Tuning a minibinder against a PemK/MazF family toxin

The target was a type II toxin-antitoxin system PemK/MazF family toxin from Bacillaceae, possibly a single domain of it: MKPGDIYNVDFPFKPPFPPDGNNSKKRPALIIAISPDGTALALMVKITGSAPTLKYPNRIEIVHWSQANLDKESYAEIDTEEQFDLKEANTYRGTLNPLDFNNILSEYIKLKSRTRHTRRPAR

The starting design was a 63-residue minibinder: EFDLDKELEKAIDKGEMNFESFVKLVKKAGLKLSEEEARKEFGYYIATLLFELIRRRERRRRQ

Structure prediction before any mutation:
């Protein structure tokens, strides 16, 4: 397991939850950050087939999606993240091309600095 | 004395960590990497460092 790897994991739904009481779904997810031994905790972001919209602006294109064993045009949703313990039997799916991963990682870092250090400008 | 990890952490905190920033700092540290090596190293190095930064922040918050 390494940064740039994609696993199928149970990713929680964002509220509002589906009416059937199921609050998670198995989805491809990208490892953004992982413990140095690569076997403990992983910070992952959801992968979606849906392009960015005004409501969901933080979907970053995966240009080489077929090399990553994805079935179609796909996006990393860098604002939809969770920590996972990947010692369990999770299904490996593929690995991002370094160009795609480096871009997504850079966009993730940029986004998180903004939400952590946002200032309102004076009027 | 130049501390590569410290400079990378500063760039991450500012949201200014990308491939170009990485290459500049690696060269300033005196390390020689080909473009292909740097592209592979960027993801692994920065993702591992980011994990450590997140763990430090979580540990401090719980203390």
């Amino acid at each position: 397991m390494k940064p740039g790897d994609i696993y199928n994991v149970d990713f929680p739904f964002k509220p509002p939850f589906p009416p059937d009481g199921n609050n998670s779904k198995k989805r491809p997810a990208l490892i953004i950050a992982i413990s140095p031994d690569g076997t403990a905790l992983a910070l992952m972001v959801k992968i979606t087939g849906s392009a960015p919209t005004l409501k969901y602006p933080n979907r970053i294109e995966i240009v080489h999606w077929s090399q990553a064993n994805l079935d179609k045009e796909s996006y990393a949703e860098i604002d939809t993240e969770e920590q996972f313990d990947l010692k369990e039997a999770n299904t490996y799916r593929g690995t991002l091309n370094p160009l795609d991963f480096n871009n997504i990682l850079s966009e993730y870092i940029k986004l998180k600095s903004r939400t952590r250090h946002t200032r309102r400008p004076a009027r | 004395e130049f501390d590569l990890d410290k400079e990378l952490e500063k760039a991450i905190d500012k949201g200014e960590m990308n491939f170009e920033s990485f290459v500049k700092l690696v060269k300033k540290a005196g390390l020689k990497l080909s473009e292909e090596e740097a592209r592979k190293e960027f993801g692994y190095y920065i993702a591992t460092l980011l994990f450590e930064l997140i763990r430090r922040r979580e540990r401090r918050r719980r203390q």

Every structure and outcome here came from computation, and none was confirmed by experiment.

The first round put G15K, I46G and F51A into the binder, and predicted binding deteriorated sharply. No reliable complex emerged. In the starting design, loop residue G15 had only grazed the target, but I46 and F51, both in the binder's third helix, had rested against it, I46 on target L105 and F51 across target A33 through P36 and L41. Stripping away so much hydrophobic surface was a plausible cause.

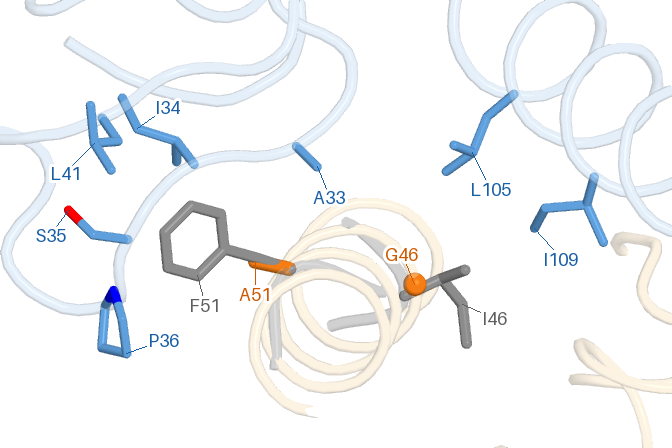
F51A and I46G laid onto the earlier pose near target A33 to P36 and L105, with old side chains in gray, new ones in orange and target residues in blue. Dashes in these pictures mark polar contacts in a single prediction; the text counts only contacts that most of the models share.

The N18Y, A47V, R57L variant was modelled to bind far less favorably than the incumbent, still the starting design. Binder N18 had brushed target S106, A47 had sat against target P3, and R57 had been near the like charge of target R116. Any relief from removing that repulsion was not enough, and with no credible placement to inspect, the culprit stayed unknown.

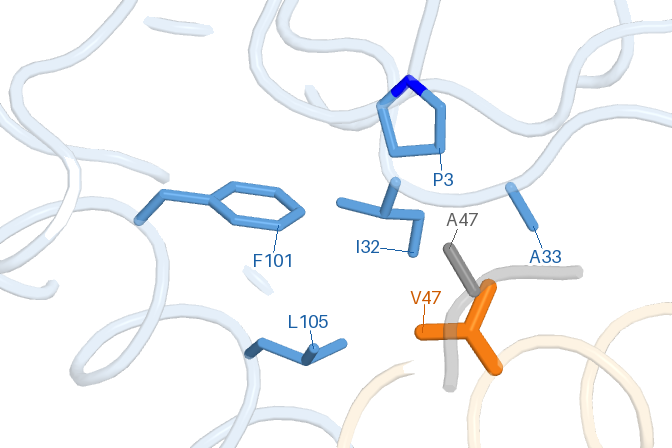
A47V beside target P3, A33, F101 and L105.

The predicted effect of K14E, F19Y and L50Y was plainly negative. The binder's residues 14 and 19 stayed marginal, while Y50, in the third helix, kept the leucine's contact with target Y108 but traded target A33 for I109. The larger, more polar ring may have fitted less well. A new salt bridge from binder R55 to target D37 did not make up the difference.

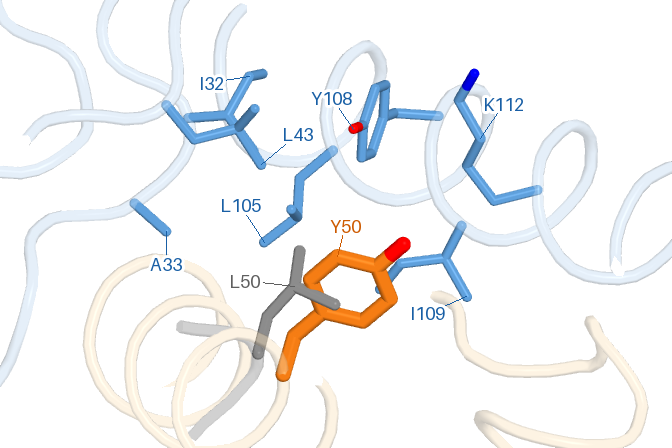
L50Y among target A33, Y108 and I109.

With R39V, T48Y and F51Q, expected binding fell steeply, and the binder could not be placed with confidence. All three mutations changed contacts along its third helix. R39 had leaned on target L99 and made a backbone hydrogen bond with target N102, while T48 and F51 had both met target P36.

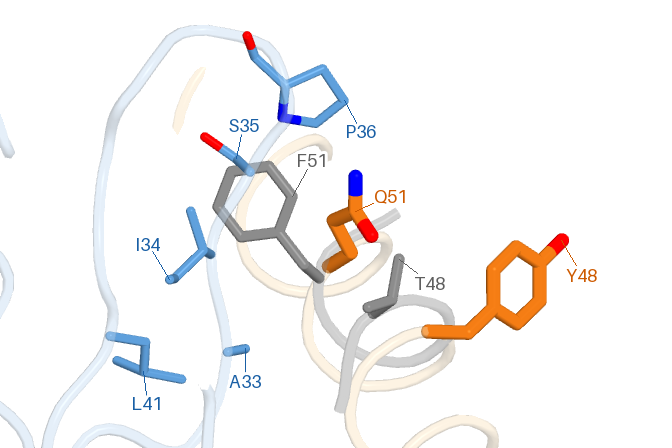
F51Q and T48Y beside target A33 to P36 and L41.

When K14F, G43K and E58D were introduced, the computed verdict was a large impairment. The binder shifted, its K43 pressing on target P3 where glycine had only skimmed the surface, and the shorter D58 lost the hydrogen bond to target Q83. F14 found no lasting partner. Despite new contacts elsewhere, binder R39 let go of target L99 and N102, and binder M17 lost its bond to target S106. A long side chain at 43 may have pried the helix out of position.

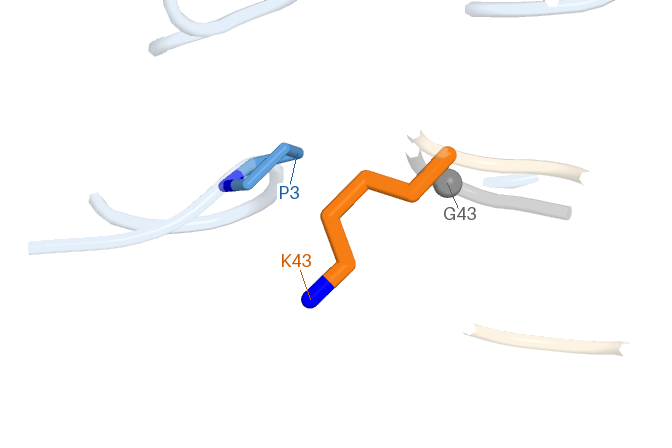
G43K near target P3, with the old binder laid onto the new pose.

Round six tried A47P alone, and predicted binding improved, making this the new incumbent. The alanine had rested on target P3, whereas the proline also reached target A33, F101 and L105. Proline usually strains a helix, but here its compact, nonpolar ring seemed to fill a hydrophobic hollow. Binder F42 gained target L105, and binder R39 gained a further hydrogen bond to target N102. In exchange, the binder's M17 gave up its bond to target S106, T48 its contact with target P36, and L50 its contact with target A33.

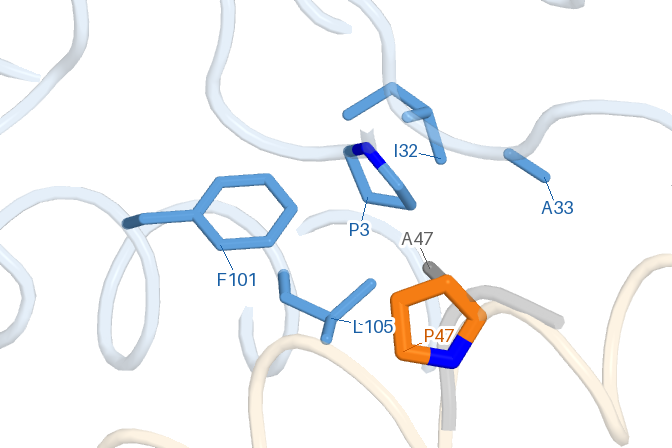
A47P among target P3, A33, F101 and L105.

In the modelled complex, the R39V variant bound about as favorably as the incumbent, so A47P remained the only mutation kept. Valine still lay against target L99 and preserved the backbone hydrogen bond with target N102, losing only the additional bond. The arginine's charged tip apparently mattered little.

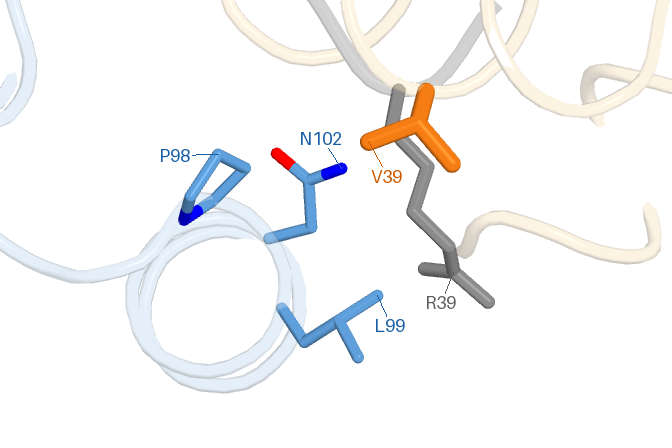
R39V beside target P98, L99 and N102.

The computed effect of R39H, G43L and F51D was strongly negative, leaving no trustworthy complex. Binder G43 had lain close to target P3, F101 and N102, where a leucine might not have had room. Aspartate at 51 put a charge where a hydrophobic ring had covered target A33 through P36. Either could have done the damage, as could the histidine.

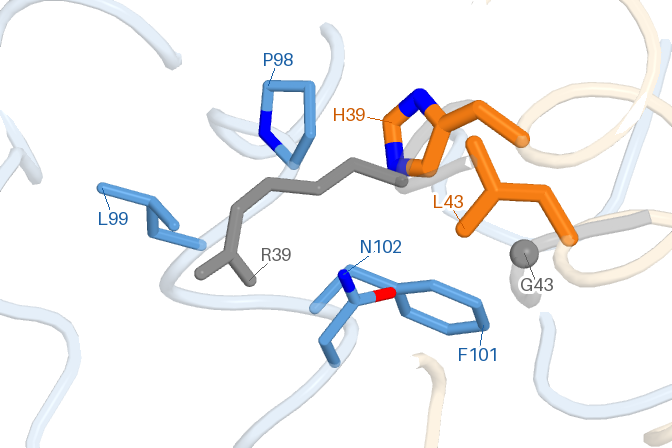
R39H and G43L near target L99, F101 and N102.

Next came I12L, F42N and R55S, and expected binding deteriorated badly, with no dependable pose. In the incumbent, I12 in the first helix had met target I109, F42 had covered target N102 and L105, and R55 had paired with target D37. Leucine was a mild swap, so losing the aromatic ring or the salt bridge seemed a likelier explanation.

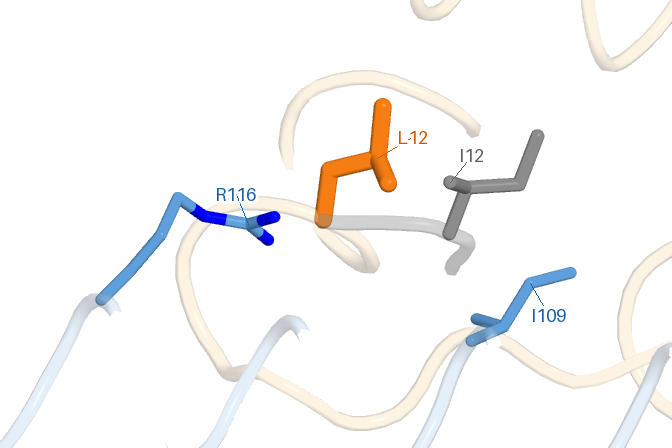
I12L laid onto the earlier pose near target I109 and R116.

Introducing P47R brought a severe predicted impairment, and the binder no longer settled convincingly on the target. This single mutation replaced the ring nestled among target P3, A33, F101 and L105 with a long, charged side chain. That hollow probably offered neither the space nor the polar partners that arginine needs.

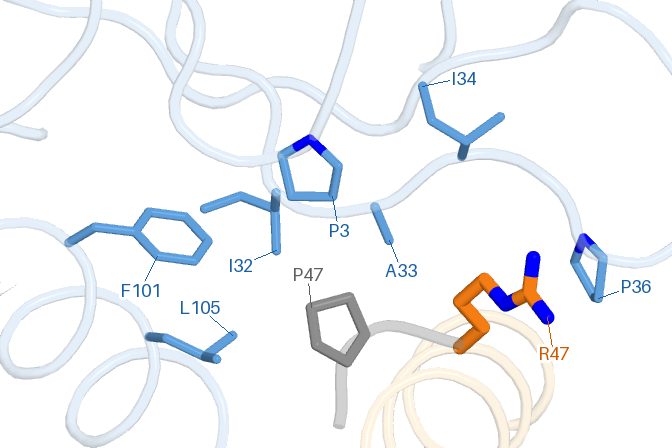
P47R among target P3, A33, F101 and L105.

For K14S, F42T and E52L, modelled binding dropped far below the incumbent's, and the pose became uncertain. Binder K14 and E52 had only flanked the interface, at target S113 and P36 respectively. Suspicion therefore fell on F42T, which, like F42N before it, removed the ring from target N102 and L105. Neither was tried alone.

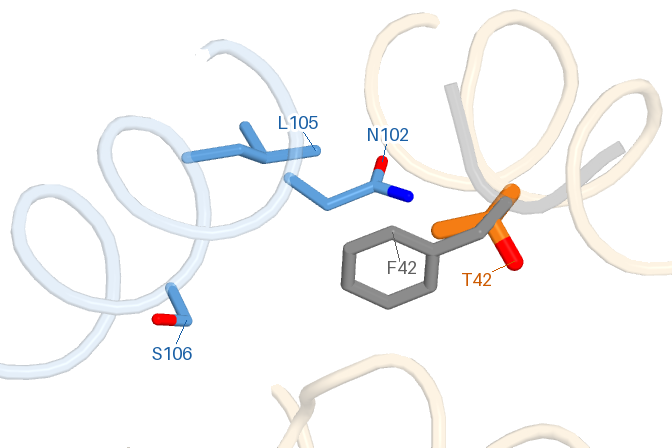
F42T beside target N102, L105 and S106.

The I12M, G15Y, Y44P variant was predicted to bind much less favorably, with no reliable docking. Binder Y44 had no lasting target contact in the incumbent, but a second proline so near P47 could have distorted the third helix. Tyrosine at 15 also added bulk to a loop running close by target I109, K110 and S113, while I12M altered a contact with target I109.

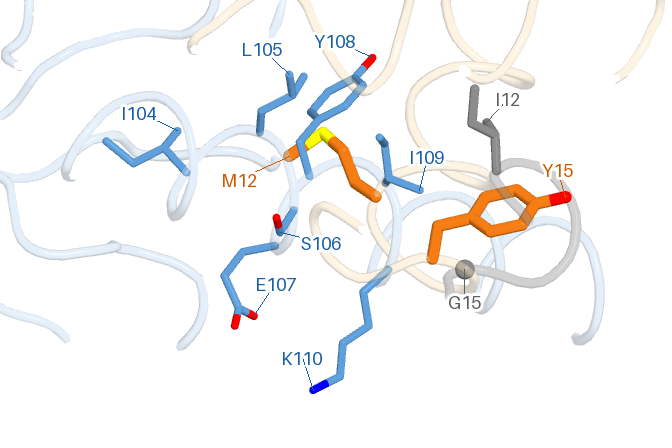
I12M and G15Y laid onto the earlier pose near target S106, I109 and K110.

On its own, F51Q had a plainly negative effect on predicted binding. Glutamine held on to target A33 but lost I34, S35 and P36, suggesting that its polar amide was a poor substitute for a broad hydrophobic surface. The larger collapse in round four may have involved T48Y, the combination of mutations, or the absence of P47.

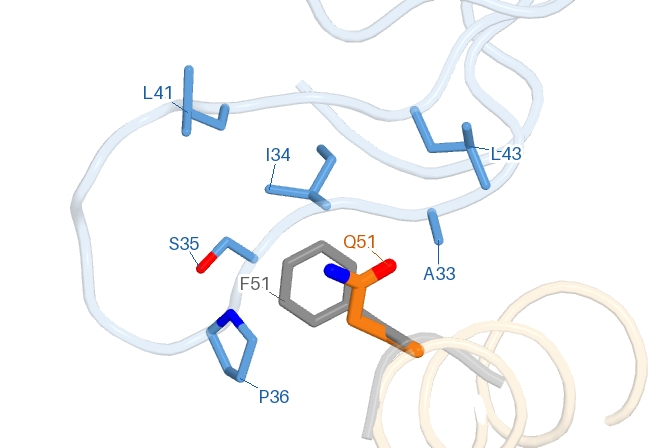
F51Q beside target A33, I34, S35 and P36.

With M17R, computed binding deteriorated drastically, and no credible complex formed. The methionine, in the loop after the binder's first helix, had lain against target I109. Arginine brought a positive charge to that hydrophobic contact, in the neighborhood of target K110, and both poorer packing and repulsion may have contributed.

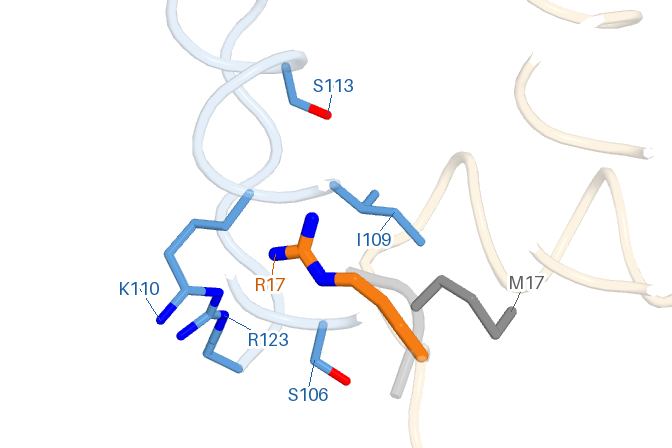
M17R near target S106, I109 and K110.

When G43M, F51I and E58S went in together, the prediction was a clear impairment. Binder M43 reached target P98 and F101, but the shorter, branched I51 kept only target A33, and S58 lost the glutamate's faint contact with target Q83. Binder M17 recovered its bond to target S106 as R39 lost one to target N102. The shrunken footprint at 51 resembled that of F51Q and may have accounted for the decline.

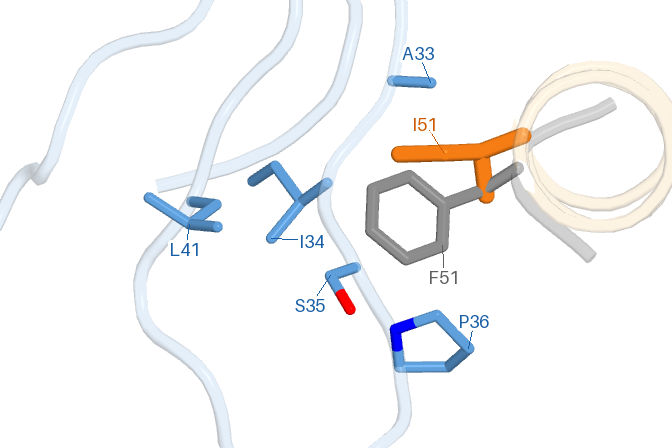
F51I beside target A33 to P36 and L41.

For D13G, expected binding held roughly steady, and the incumbent stayed. Glycine at this first-helix position gave up the salt bridge with target R116 but retained the backbone hydrogen bond to it. The charge pair evidently added little, as is common when water competes for both partners.

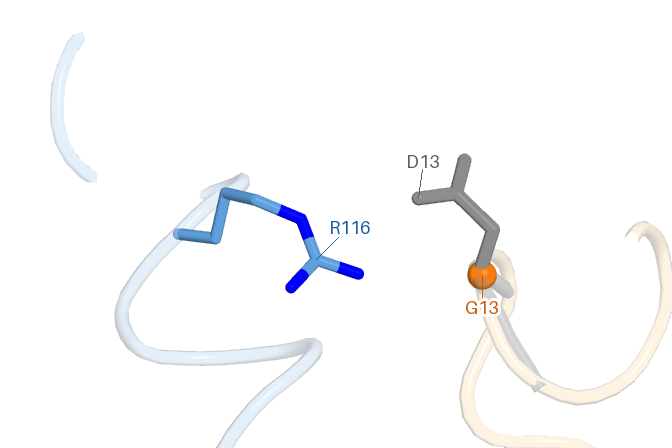
D13G beside target R116.

The Y44H variant was modelled to bind about as well as the incumbent, and it was not carried forward. Neither ring made a persistent contact with the target from this spot in the third helix, so there was little to gain or lose.

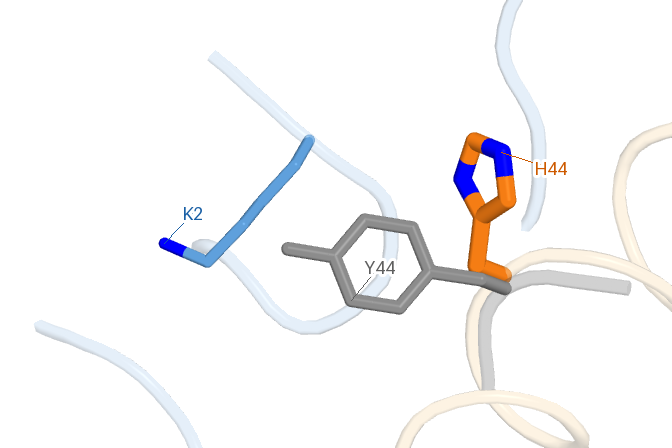
Y44H near target K2.

The predicted effect of I46F, R55K and E58H was heavily negative, and the binder's placement became unreliable. Phenylalanine may have been too bulky where isoleucine had met target L105. Lysine kept the charge that had paired with target D37, though with less reach, and binder E58 had hardly engaged target Q83. The old contacts could not settle which mutation was responsible.

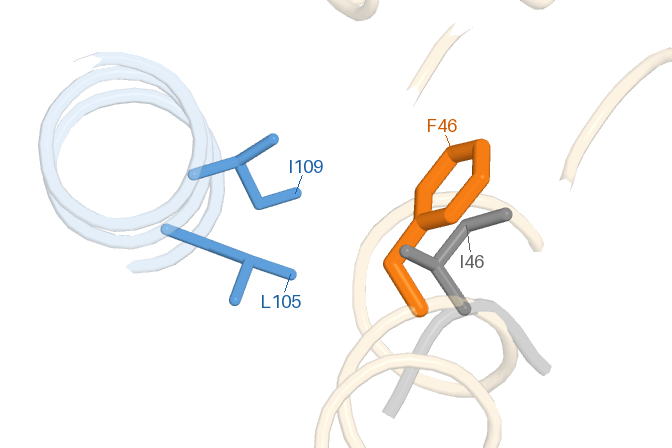
I46F beside target L105 and I109.

With E1S, K14R and F51M, predicted binding improved, and all three were kept. Binder M51 covered target A33 through P36 just as phenylalanine had, perhaps because its flexible, nonpolar chain could follow the surface. R14 turned a glancing contact with target S113 into a backbone hydrogen bond, and binder R55 gained a hydrogen bond to target S35. Binder residue 1 stayed clear of the target. No single mutation could be credited with the gain.

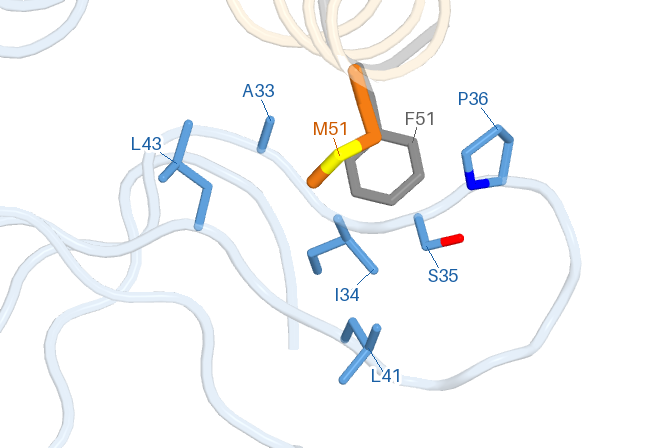
F51M beside target A33, I34, S35 and P36.

That variant was the best overall, carrying E1S, K14R, A47P and F51M, with a confidently modelled interface and far better predicted binding than the start: SFDLDKELEKAIDRGEMNFESFVKLVKKAGLKLSEEEARKEFGYYIPTLLMELIRRRERRRRQ

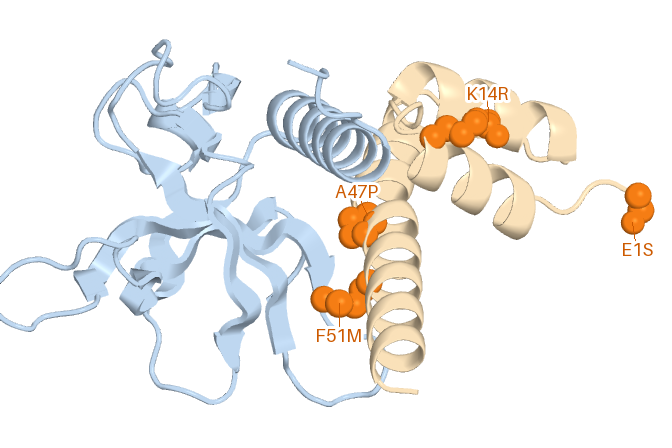
The whole final complex, with the target in pale blue, the binder in pale orange and the side chains that differ from the start as orange spheres.

For this target, the predictions favored hydrophobic side chains of the right shape. The clearest case was binder position 47, where proline suited the hollow formed by target P3, A33, F101 and L105, and arginine was very costly. Position 51 did best with methionine or phenylalanine spanning target A33 through P36, while polar or shorter residues appeared only in weaker designs. Binder M17 on target I109 was another contact to protect from arginine. With less certainty, since they changed only alongside other positions, the predictions favored keeping binder I12 on target I109, F42 and I46 on target L105, L50 on target Y108, and glycine at 15 and 43.

Among polar contacts, the best design had backbone hydrogen bonds from binder residues 13 to 15 to target S113, from 13 to target R116 and from 39 to target N102, plus a bond from binder R55 to target S35. The charged side chains at 13 and 39 looked dispensable, and 44 tolerated histidine. The things to avoid, by these predictions, were charge on the hydrophobic contacts, loss of coverage at 51 and, probably, bulk where the binder's glycines lay close to the target.